Student: What surface of the target does this antibody Fv cover?

Tutor: The target is a bacterial protein of the SMI1/KNR4 family (SUKH-1). The Fv covers aromatic side chains on its strands, one face of a helix, a glycine-rich loop and a hydrophobic loop patch, with acidic residues scattered among them. All the structures and binding changes here are computed from modelled interfaces, not measured.

Student: Here is the target sequence: MSLTMNPPPLSEAVEIFLSRVDFTLPEGYERFIRSSNGAEGFLKNAYVILWPIEDLFTHNEGYRVEEYAPGFFIIGSDGGGTSYAVDKQTGALYEMPFIGMSREEASWVAKDFDDFIDRA

And the starting design: VH: QVQLVQSGAEVKKPGASVKVSCKASGYTFLAFNINWMRQAPGQGLEWMGWIFPNNGGTTYADKFQGRVTFTLDTSISTAYMELSRLRSDDTAVYYCARLYDPLRPHPPEPIWGQGTLVTVSS VL: DVVMTQSPLSLPVTLGQPASISCRSSQSLSGPFGGWILHWYLQKPGQSPQLLIYEASNRASGVPDRFSGSGSGTDFTLKISRVEAEDVGVYYCMQHLLLLPTFGQGTKLEIK

The two are predicted to dock like this:
């Protein structure tokens, strides 16, 4: 299990990001982004790319996540065709395809971000 | 050096199958899709599908669904494309490639294999 | 499927003169990172395709500055300011939205 952590984001980037978030950010993920502005690598049997916070809203807008899979916020991908998303209401982690994205196609992965890092 | 090296040319009869290999070196094989394309003589490039080495997930172009199978041997960083029930119009050069990834913020440049000529004749 | 249409399909050019190739897509190629997911390749005789321009306007490593790309939305252009003998081959535009790439028909550039 080996993630390569990015340097921490600039404080200004964190403040801009937090000002745009319209849901309660999961505590484990918030701790993560304050110390590492994304990461990439292998966890157990999965490749995981966690995106820098500056890219997150642009990506979610570009994939029209609010339209196709309302209530999810994508924070990364597996590098293939699968996104990793936070459920805005519960803080749980899901995976869902970029192609044919919908809530029906989403699959639960972990109860929260810390669990996701441990399971993946 | 980052490269994809394919197996050599093949001559097949109609109705047979062919399996082309694509060996990766110089980059993290498990982290990127391998795409397969073909090019019939004098024709343009045609996408056949991709496989994701990390989990074996595949997407096949509709035209090839049911006749093409992508497989892997991750212990030797190698992808395979098998095309069955060959017809004369399957004569083409077949390429594997790591394409420019539209789902990454800063993707690496693409790498193409050298191509494998498959000739199907009676 | 996103349909990519190139013109011209055959492009004879006098050595040293400019060349221009057009690519049109059946839908906008706007990508999630703010770029256009439209790439240009050159396939020289007997070789595999090589990337020239990525995301409509950025030159790939080692590509001479006589090659340039432009365009947005559904209309894109590749230009060669002064054609050299080594530029002979077939040029393809390619879109790669949502991991489902498609190619234009190709433009064969020849020295006349």
């Amino acid at each position: 299990m080996s993630l390569t952590m990015n340097p921490p984001p600039l404080s200004e980037a964190v403040e801009i990001f937090l000002s745009r978030v319209d849901f309660t950010l999961p505590e484990g993920y918030e701790r993560f982004i304050r110390s590492s502005n994304g990461a990439e690598g292998f966890l157990k049997n999965a490749y995981v790319i966690l995106w820098p916070i500056e890219d997150l809203f642009t990506h979610n807008e570009g994939y029209r996540v609010e339209e196709y899979a309302p209530g999810f916020f994508i924070i990364g991908s597996d590098g293939g065709g699968t996104s990793y998303a936070v459920d805005k209401q519960t803080g749980a982690l899901y995976e869902m395809p970029f192609i044919g994205m919908s809530r029906e196609e989403a699959s639960w992965v972990a109860k929260d971000f810390d669990d996701f890092i441990d399971r993946a | 050096q980052v490269q994809l090296v394919q197996s050599g040319a093949e001559v097949k009869k109609p109705g047979a199958s062919v399996k082309v290999s694509c060996k990766a070196s110089g980059y993290t094989f498990l982290a990127f899709n391998i795409n397969w394309m073909r090019q019939a003589p004098g024709q343009g490039l045609e996408w056949m599908g991709w496989i994701f080495p990390n989990n074996g997930g595949t997407t096949y172009a509709d035209k090839f669904q049911g006749r093409v199978t992508f497989t892997l041997d991750t212990s030797i960083s190698t992808a395979y494309m098998e095309l069955s029930r060959l017809r004369s119009d399957d004569t083409a050069v077949y390429y594997c490639a790591r394409l420019y990834d539209p789902l990454r913020p800063h993707p690496p440049e693409p790498i193409w294999g050298q191509g494998t000529l498959v000739t199907v004749s009676s | 499927d996103v349909v990519m249409t190139q013109s011209p399909l055959s492009l004879p050019v006098t050595l040293g003169q400019p060349a221009s190739i057009s690519c049109r897509s059946s839908q906008s190629l706007s990508g999630p990172f703010g770029g256009w997911i439209l790439h240009w390749y050159l396939q020289k005789p007997g070789q595999s395709p090589q990337l020239l321009i990525y995301e409509a306007s950025n030159r790939a490593s080692g590509v001479p500055d006589r090659f340039s790309g432009s365009g947005s939305g559904t209309d894109f252009t590749l230009k060669i300011s002064r054609v050299e003998a080594e530029d002979v081959g077939v040029y393809y535009c390619m879109q790669h939205l949502l991991l489902l790439p498609t190619f234009g028909q190709g433009t064969k550039l020849e020295i006349k």

Residues are numbered sequentially along each chain, and the binder's are marked heavy or light. In the first trial, does heavy P102W weaken or strengthen association with the target?

Tutor: It is predicted to weaken it. The proline in CDR-H3 only grazes target Y63, whereas tryptophan rests against it. Meanwhile heavy N33 loses its contact with target G80, so fitting the big ring may cost more than it earns. The start remains the working design.

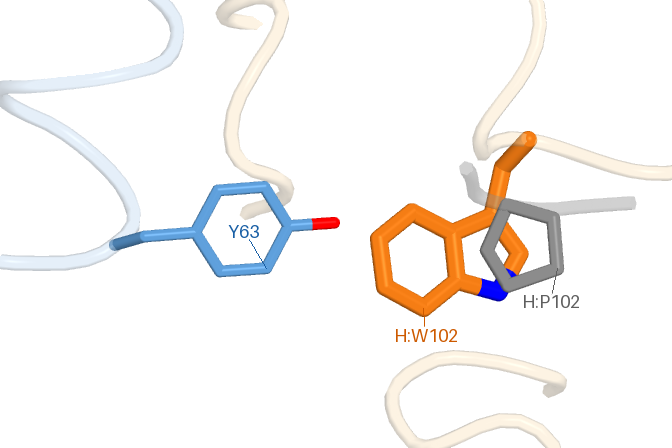
Heavy P102W beside target Y63, with the old side chain gray, the new one orange and the target's residues blue. Each close-up shows one of several predicted models, with close polar atoms joined by dashes; the discussion ignores those that don't recur across predictions.

Student: Which better describes heavy N54G, a stronger binder or a weaker one?

Tutor: A far stronger one, by prediction, and it becomes the working design. The asparagine in CDR-H2 brushes target F42, N45, A46 and Y47, while glycine brushes only N45. With no contact gained, the benefit may come from relieving crowding or from the backbone angles glycine allows.

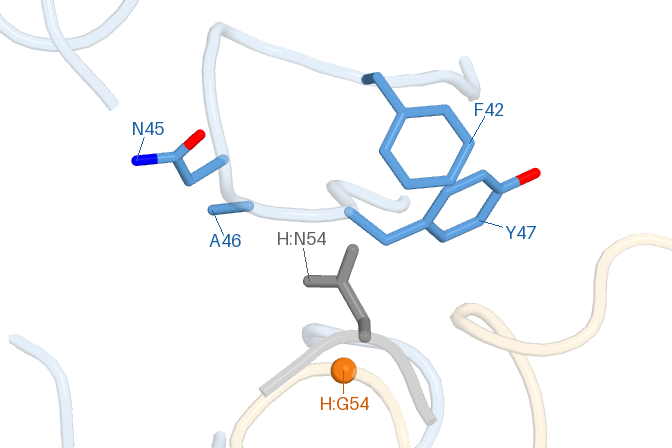
Heavy N54G with target F42, N45, A46 and Y47.

Student: What's the effect of heavy F52Q on binding?

Tutor: Negative, and strongly so in the model. This CDR-H2 phenylalanine lies against target D78, G79 and G80, where the glycines leave backbone exposed for a flat ring to cover. The glutamine variant cannot be placed reliably, so its contacts are unknown.

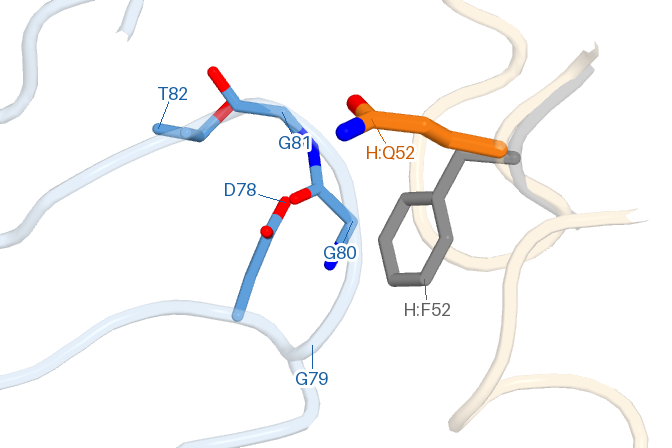
Heavy F52Q, laid onto the earlier design's pose, with target D78 through T82.

Student: Does heavy N55Y compromise binding relative to the working design?

Tutor: Yes, predicted binding suffers badly. The asparagine in CDR-H2 sits just within reach of target D78 and T82. Tyrosine may be too bulky there, though the variant yields no dependable structure to confirm that.

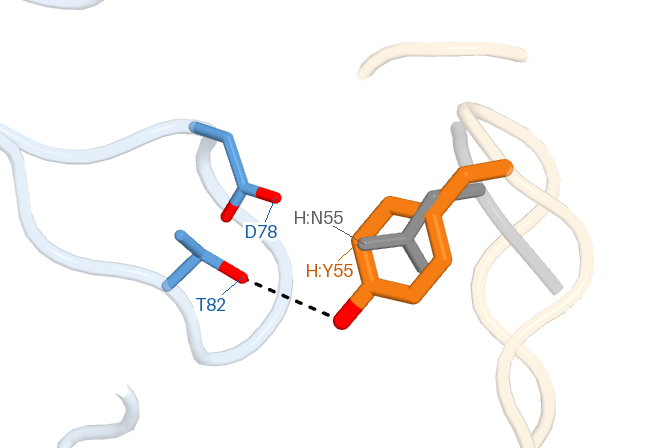
Heavy N55Y with target D78 and T82.

Student: Should heavy N33S be considered a gain-of-binding variant?

Tutor: No, it is expected to lose binding. The asparagine in CDR-H1 fits against target G80, while serine merely skims G79 and G80. The shorter side chain probably cannot fill the space beside that loop.

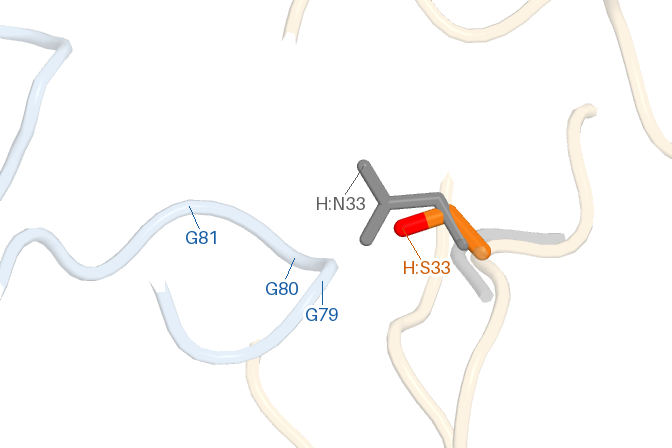
Heavy N33S with target G79, G80 and G81.

Student: Suppose someone swaps in heavy N33Y. Is that an upgrade?

Tutor: No, a large predicted downgrade. The model finds no trustworthy placement, so what replaces the contact with target G80 is unclear. Since both serine and tyrosine fare worse, the site seems to suit something of asparagine's size and shape.

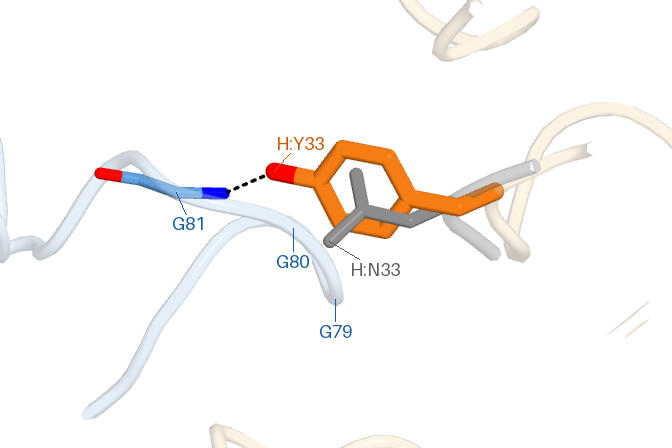
Heavy N33Y with target G79, G80 and G81.

Student: Does heavy N55H weaken or strengthen the association?

Tutor: It weakens it greatly in the prediction. Where asparagine only brushes target D78 and T82, histidine makes a hydrogen bond to D78, but heavy W50 comes off target G81. Together with the tyrosine result, this suggests that a ring here disturbs the fit around the glycine-rich loop, even when it adds a bond.

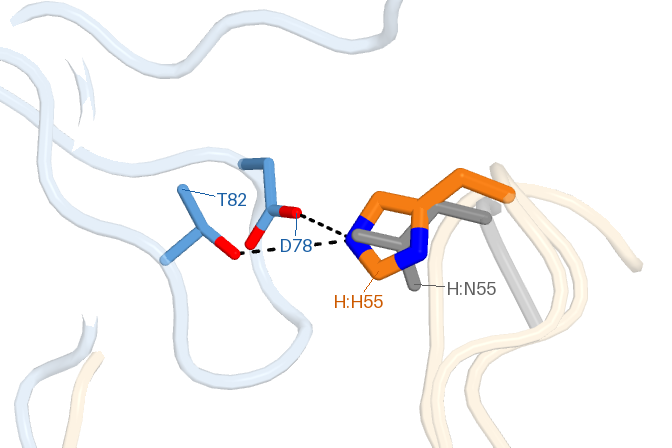
Heavy N55H with target D78 and T82.

Student: Is heavy F52L a stronger binder than the working design, or a weaker one?

Tutor: A much weaker one, as modelled. Leucine keeps the contact with target D78 but gives up G79 and G80, and a new hydrogen bond from heavy N55 to D78 does not compensate. Neither polar glutamine nor hydrophobic leucine substitutes, which points to the flat aromatic face as what matters.

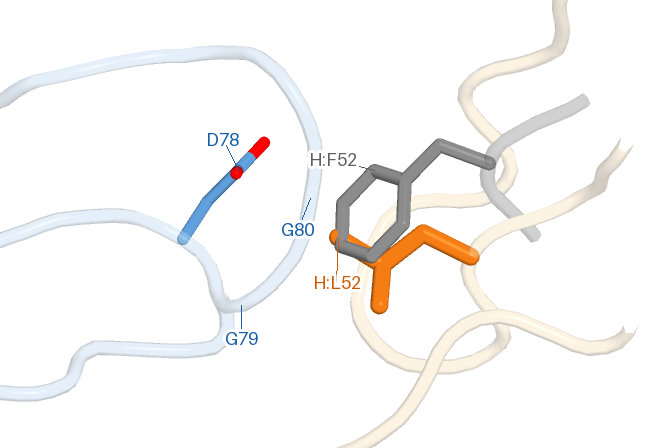
Heavy F52L with target D78, G79 and G80.

Student: What's the effect of heavy L103A?

Tutor: Neutral, by prediction, so the working design keeps leucine. That CDR-H3 side chain leans on target H59 and Y63 in the helix, while alanine only grazes target W51. Light P32 gains contact with target G62, which may offset the loss.

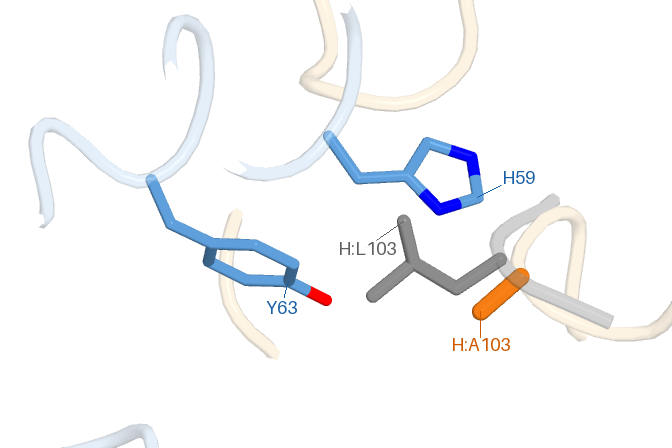
Heavy L103A with target H59 and Y63.

Student: Does light L98N compromise binding?

Tutor: No, computed binding roughly matches the working design, which stays as it is. The leucine in CDR-L3 sits against target Y63, whereas asparagine just skims target I99. Light P32 again picks up target G62, so the contacts along the helix seem able to rearrange at little cost.

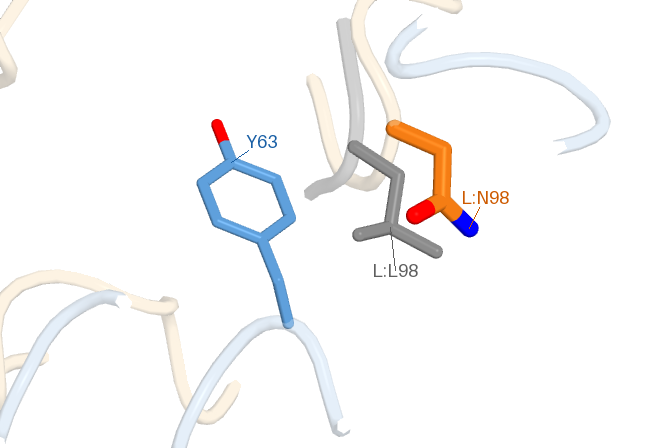
Light L98N with target Y63.

Student: Does heavy L30D count as a gain-of-binding variant?

Tutor: No, it loses a great deal of predicted binding. Both leucine and aspartate at this CDR-H1 position contact target F42, but a carboxylate is costly to strip of water and is probably a poor partner for that nonpolar ring. Heavy N33 also slips off target G80.

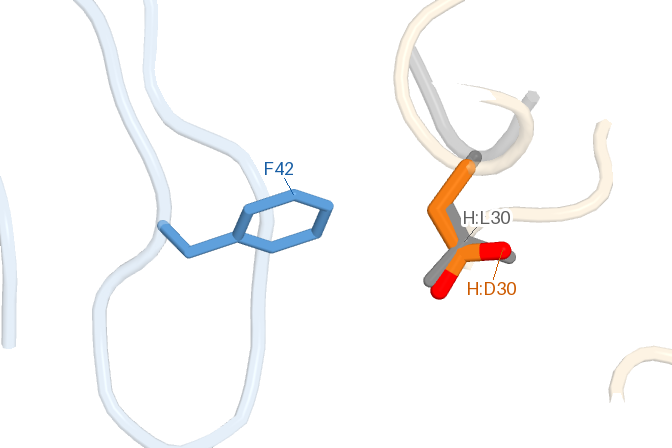
Heavy L30D with target F42.

Student: Would swapping in heavy W50N be an upgrade?

Tutor: No, the model makes it a steep downgrade. The tryptophan in CDR-H2 spans target G81 and I99, while asparagine holds no lasting contact. Light L100 also loses target I99, and light L98 moves from target Y63 to I99. The broad ring appears both to bridge two target loops and to support the light chain's packing.

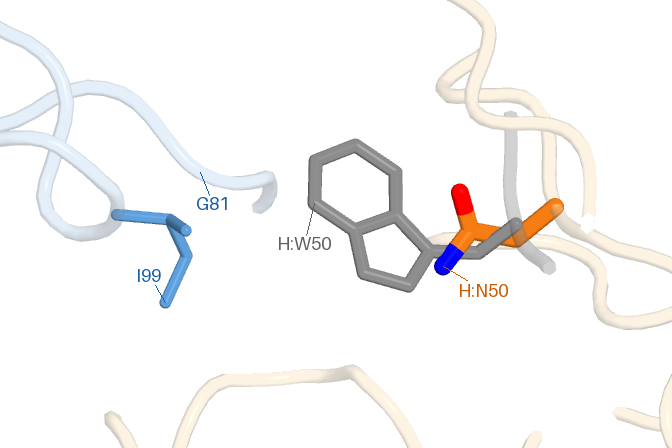
Heavy W50N with target G81 and I99.

Student: Does heavy A31I weaken or strengthen the association?

Tutor: It strengthens it in the prediction, and the working design becomes heavy N54G + heavy A31I. Alanine in CDR-H1 contacts target Y47, and isoleucine reaches both F42 and Y47. Heavy L30 loses its contact with F42, but the larger hydrophobic side chain plausibly covers this aromatic patch better overall.

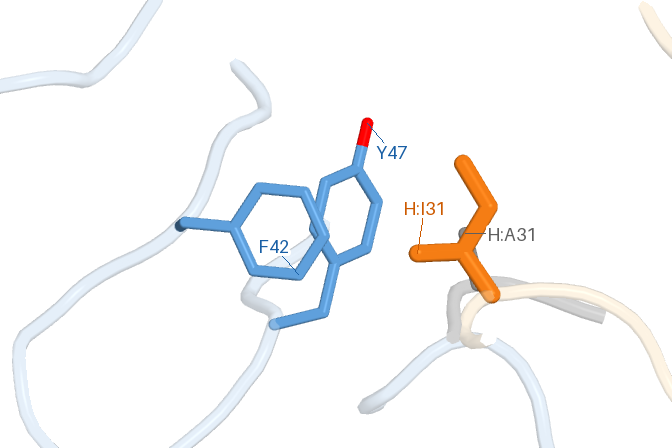
Heavy A31I with target F42 and Y47.

Student: Which describes light L100P, stronger or weaker?

Tutor: Far weaker, as computed. The leucine in CDR-L3 nestles against target I99, while proline makes no consistent contact and the binder shifts position. Heavy W50 loses target G81, heavy T59 loses target I99, and light F33 loses target W51. New contacts, including light L99 on target I99, do not make up for this. Proline may reshape the loop as well as removing a hydrophobic contact.

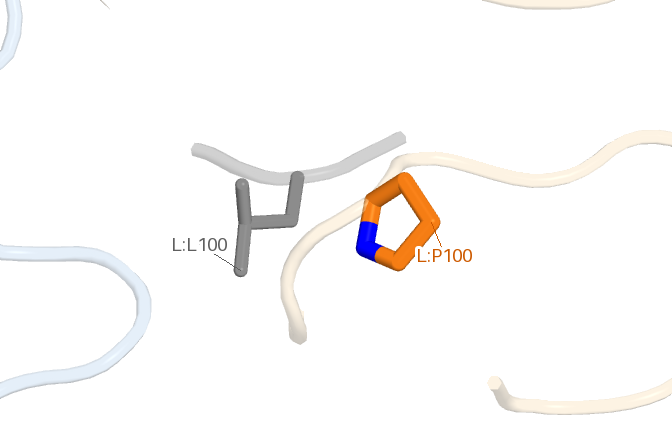
Light L100P, with the old binder laid onto the new pose and no target residue near enough to draw.

Student: What does heavy T28R do to binding?

Tutor: Negative, according to the model. Threonine and arginine at this CDR-H1 position both lie against target F42, so the contacts don't explain the difference. Threonine stays.

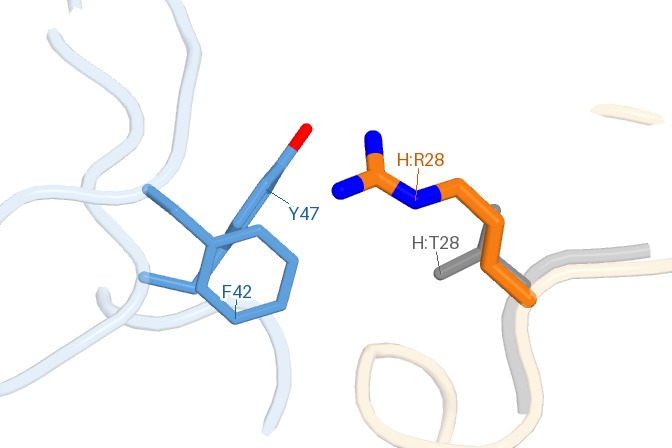
Heavy T28R with target F42 and Y47.

Student: Does light F33N compromise binding relative to the working design?

Tutor: No, it is predicted to be about level, and it is not carried forward. The phenylalanine in CDR-L1 covers target W51, D55 and H59, while asparagine only brushes T58 and H59. CDR-H3 rearranges its contacts, perhaps in compensation. Heavy L103 lets go of target W51 and F98, heavy P105 takes over target I49 from heavy R104, and that arginine hydrogen bonds to the backbone of target G79. Heavy L30 also regains target F42.

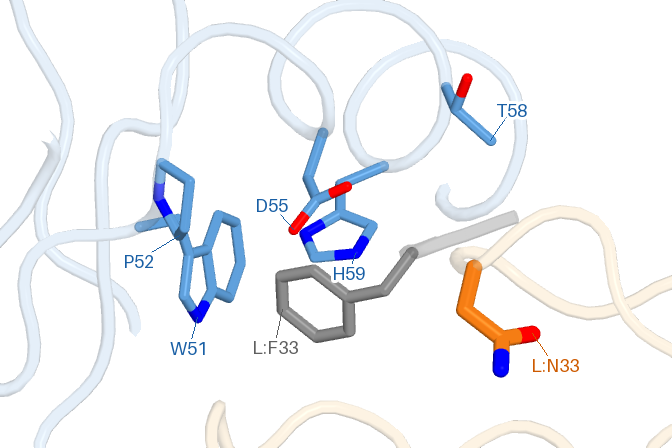
Light F33N with target W51, P52, D55, T58 and H59.

Student: Should light W36R be considered a gain-of-binding variant?

Tutor: Yes, it gains predicted binding and joins the working design. The tryptophan in CDR-L1 has no stable contact with the target, whereas arginine lightly touches target D55, T58 and H59. Its positive charge may suit the acidic D55, but the benefit could also be indirect. Heavy L103 trades target W51 and F98 for H59, and heavy P105 gains target I49. Heavy R104 exchanges its salt bridge with target E40 for a hydrogen bond to the backbone of G79.

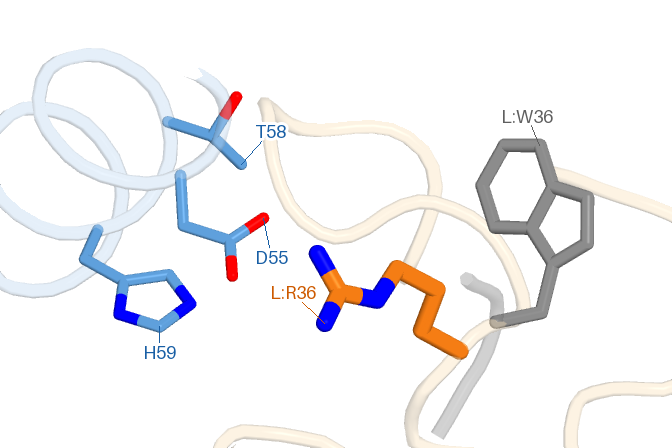
Light W36R with target D55, T58 and H59.

Student: Which design comes out best overall?

Tutor: The one with the replacements heavy N54G + heavy A31I + light W36R. It is predicted to bind far better than the start, and its interface is modelled with confidence.

Its sequence is: VH: QVQLVQSGAEVKKPGASVKVSCKASGYTFLIFNINWMRQAPGQGLEWMGWIFPGNGGTTYADKFQGRVTFTLDTSISTAYMELSRLRSDDTAVYYCARLYDPLRPHPPEPIWGQGTLVTVSS VL: DVVMTQSPLSLPVTLGQPASISCRSSQSLSGPFGGRILHWYLQKPGQSPQLLIYEASNRASGVPDRFSGSGSGTDFTLKISRVEAEDVGVYYCMQHLLLLPTFGQGTKLEIK

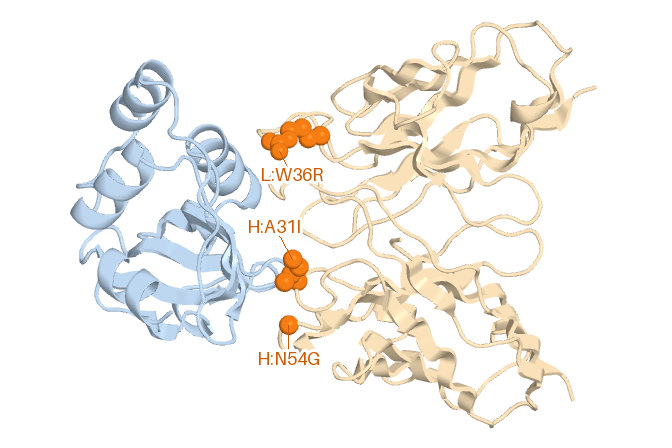
The whole final complex, with the target pale blue, the binder pale orange and the side chains that differ from the start as orange spheres.

Student: So what does this target want from a binder?

Tutor: The predictions favor broad aromatic rings on the target's glycine-rich loop, with heavy F52 over D78 to G80 and heavy W50 bridging G81 and I99. Light L100 adds a hydrophobic contact to that same I99. On target F42 and Y47 they favor aliphatic side chains, leucine at heavy 30 and isoleucine at heavy 31, with threonine at heavy 28 and a glycine nearby at heavy 54.

The target's helix looks more forgiving. Heavy L103, light L98 and light F33 each tolerate the one replacement tried, and arginine is preferred to tryptophan at light 36, near target D55.

The predictions argue against losing the rings at heavy 50 and 52, or trading the asparagines at heavy 33 and 55 for rings, or the former for serine. They also disfavor aspartate at heavy 30, arginine at heavy 28, tryptophan at heavy 102 and proline at light 100. Above all, they favor preserving the close fit on the glycine-rich loop over adding a contact that disturbs it.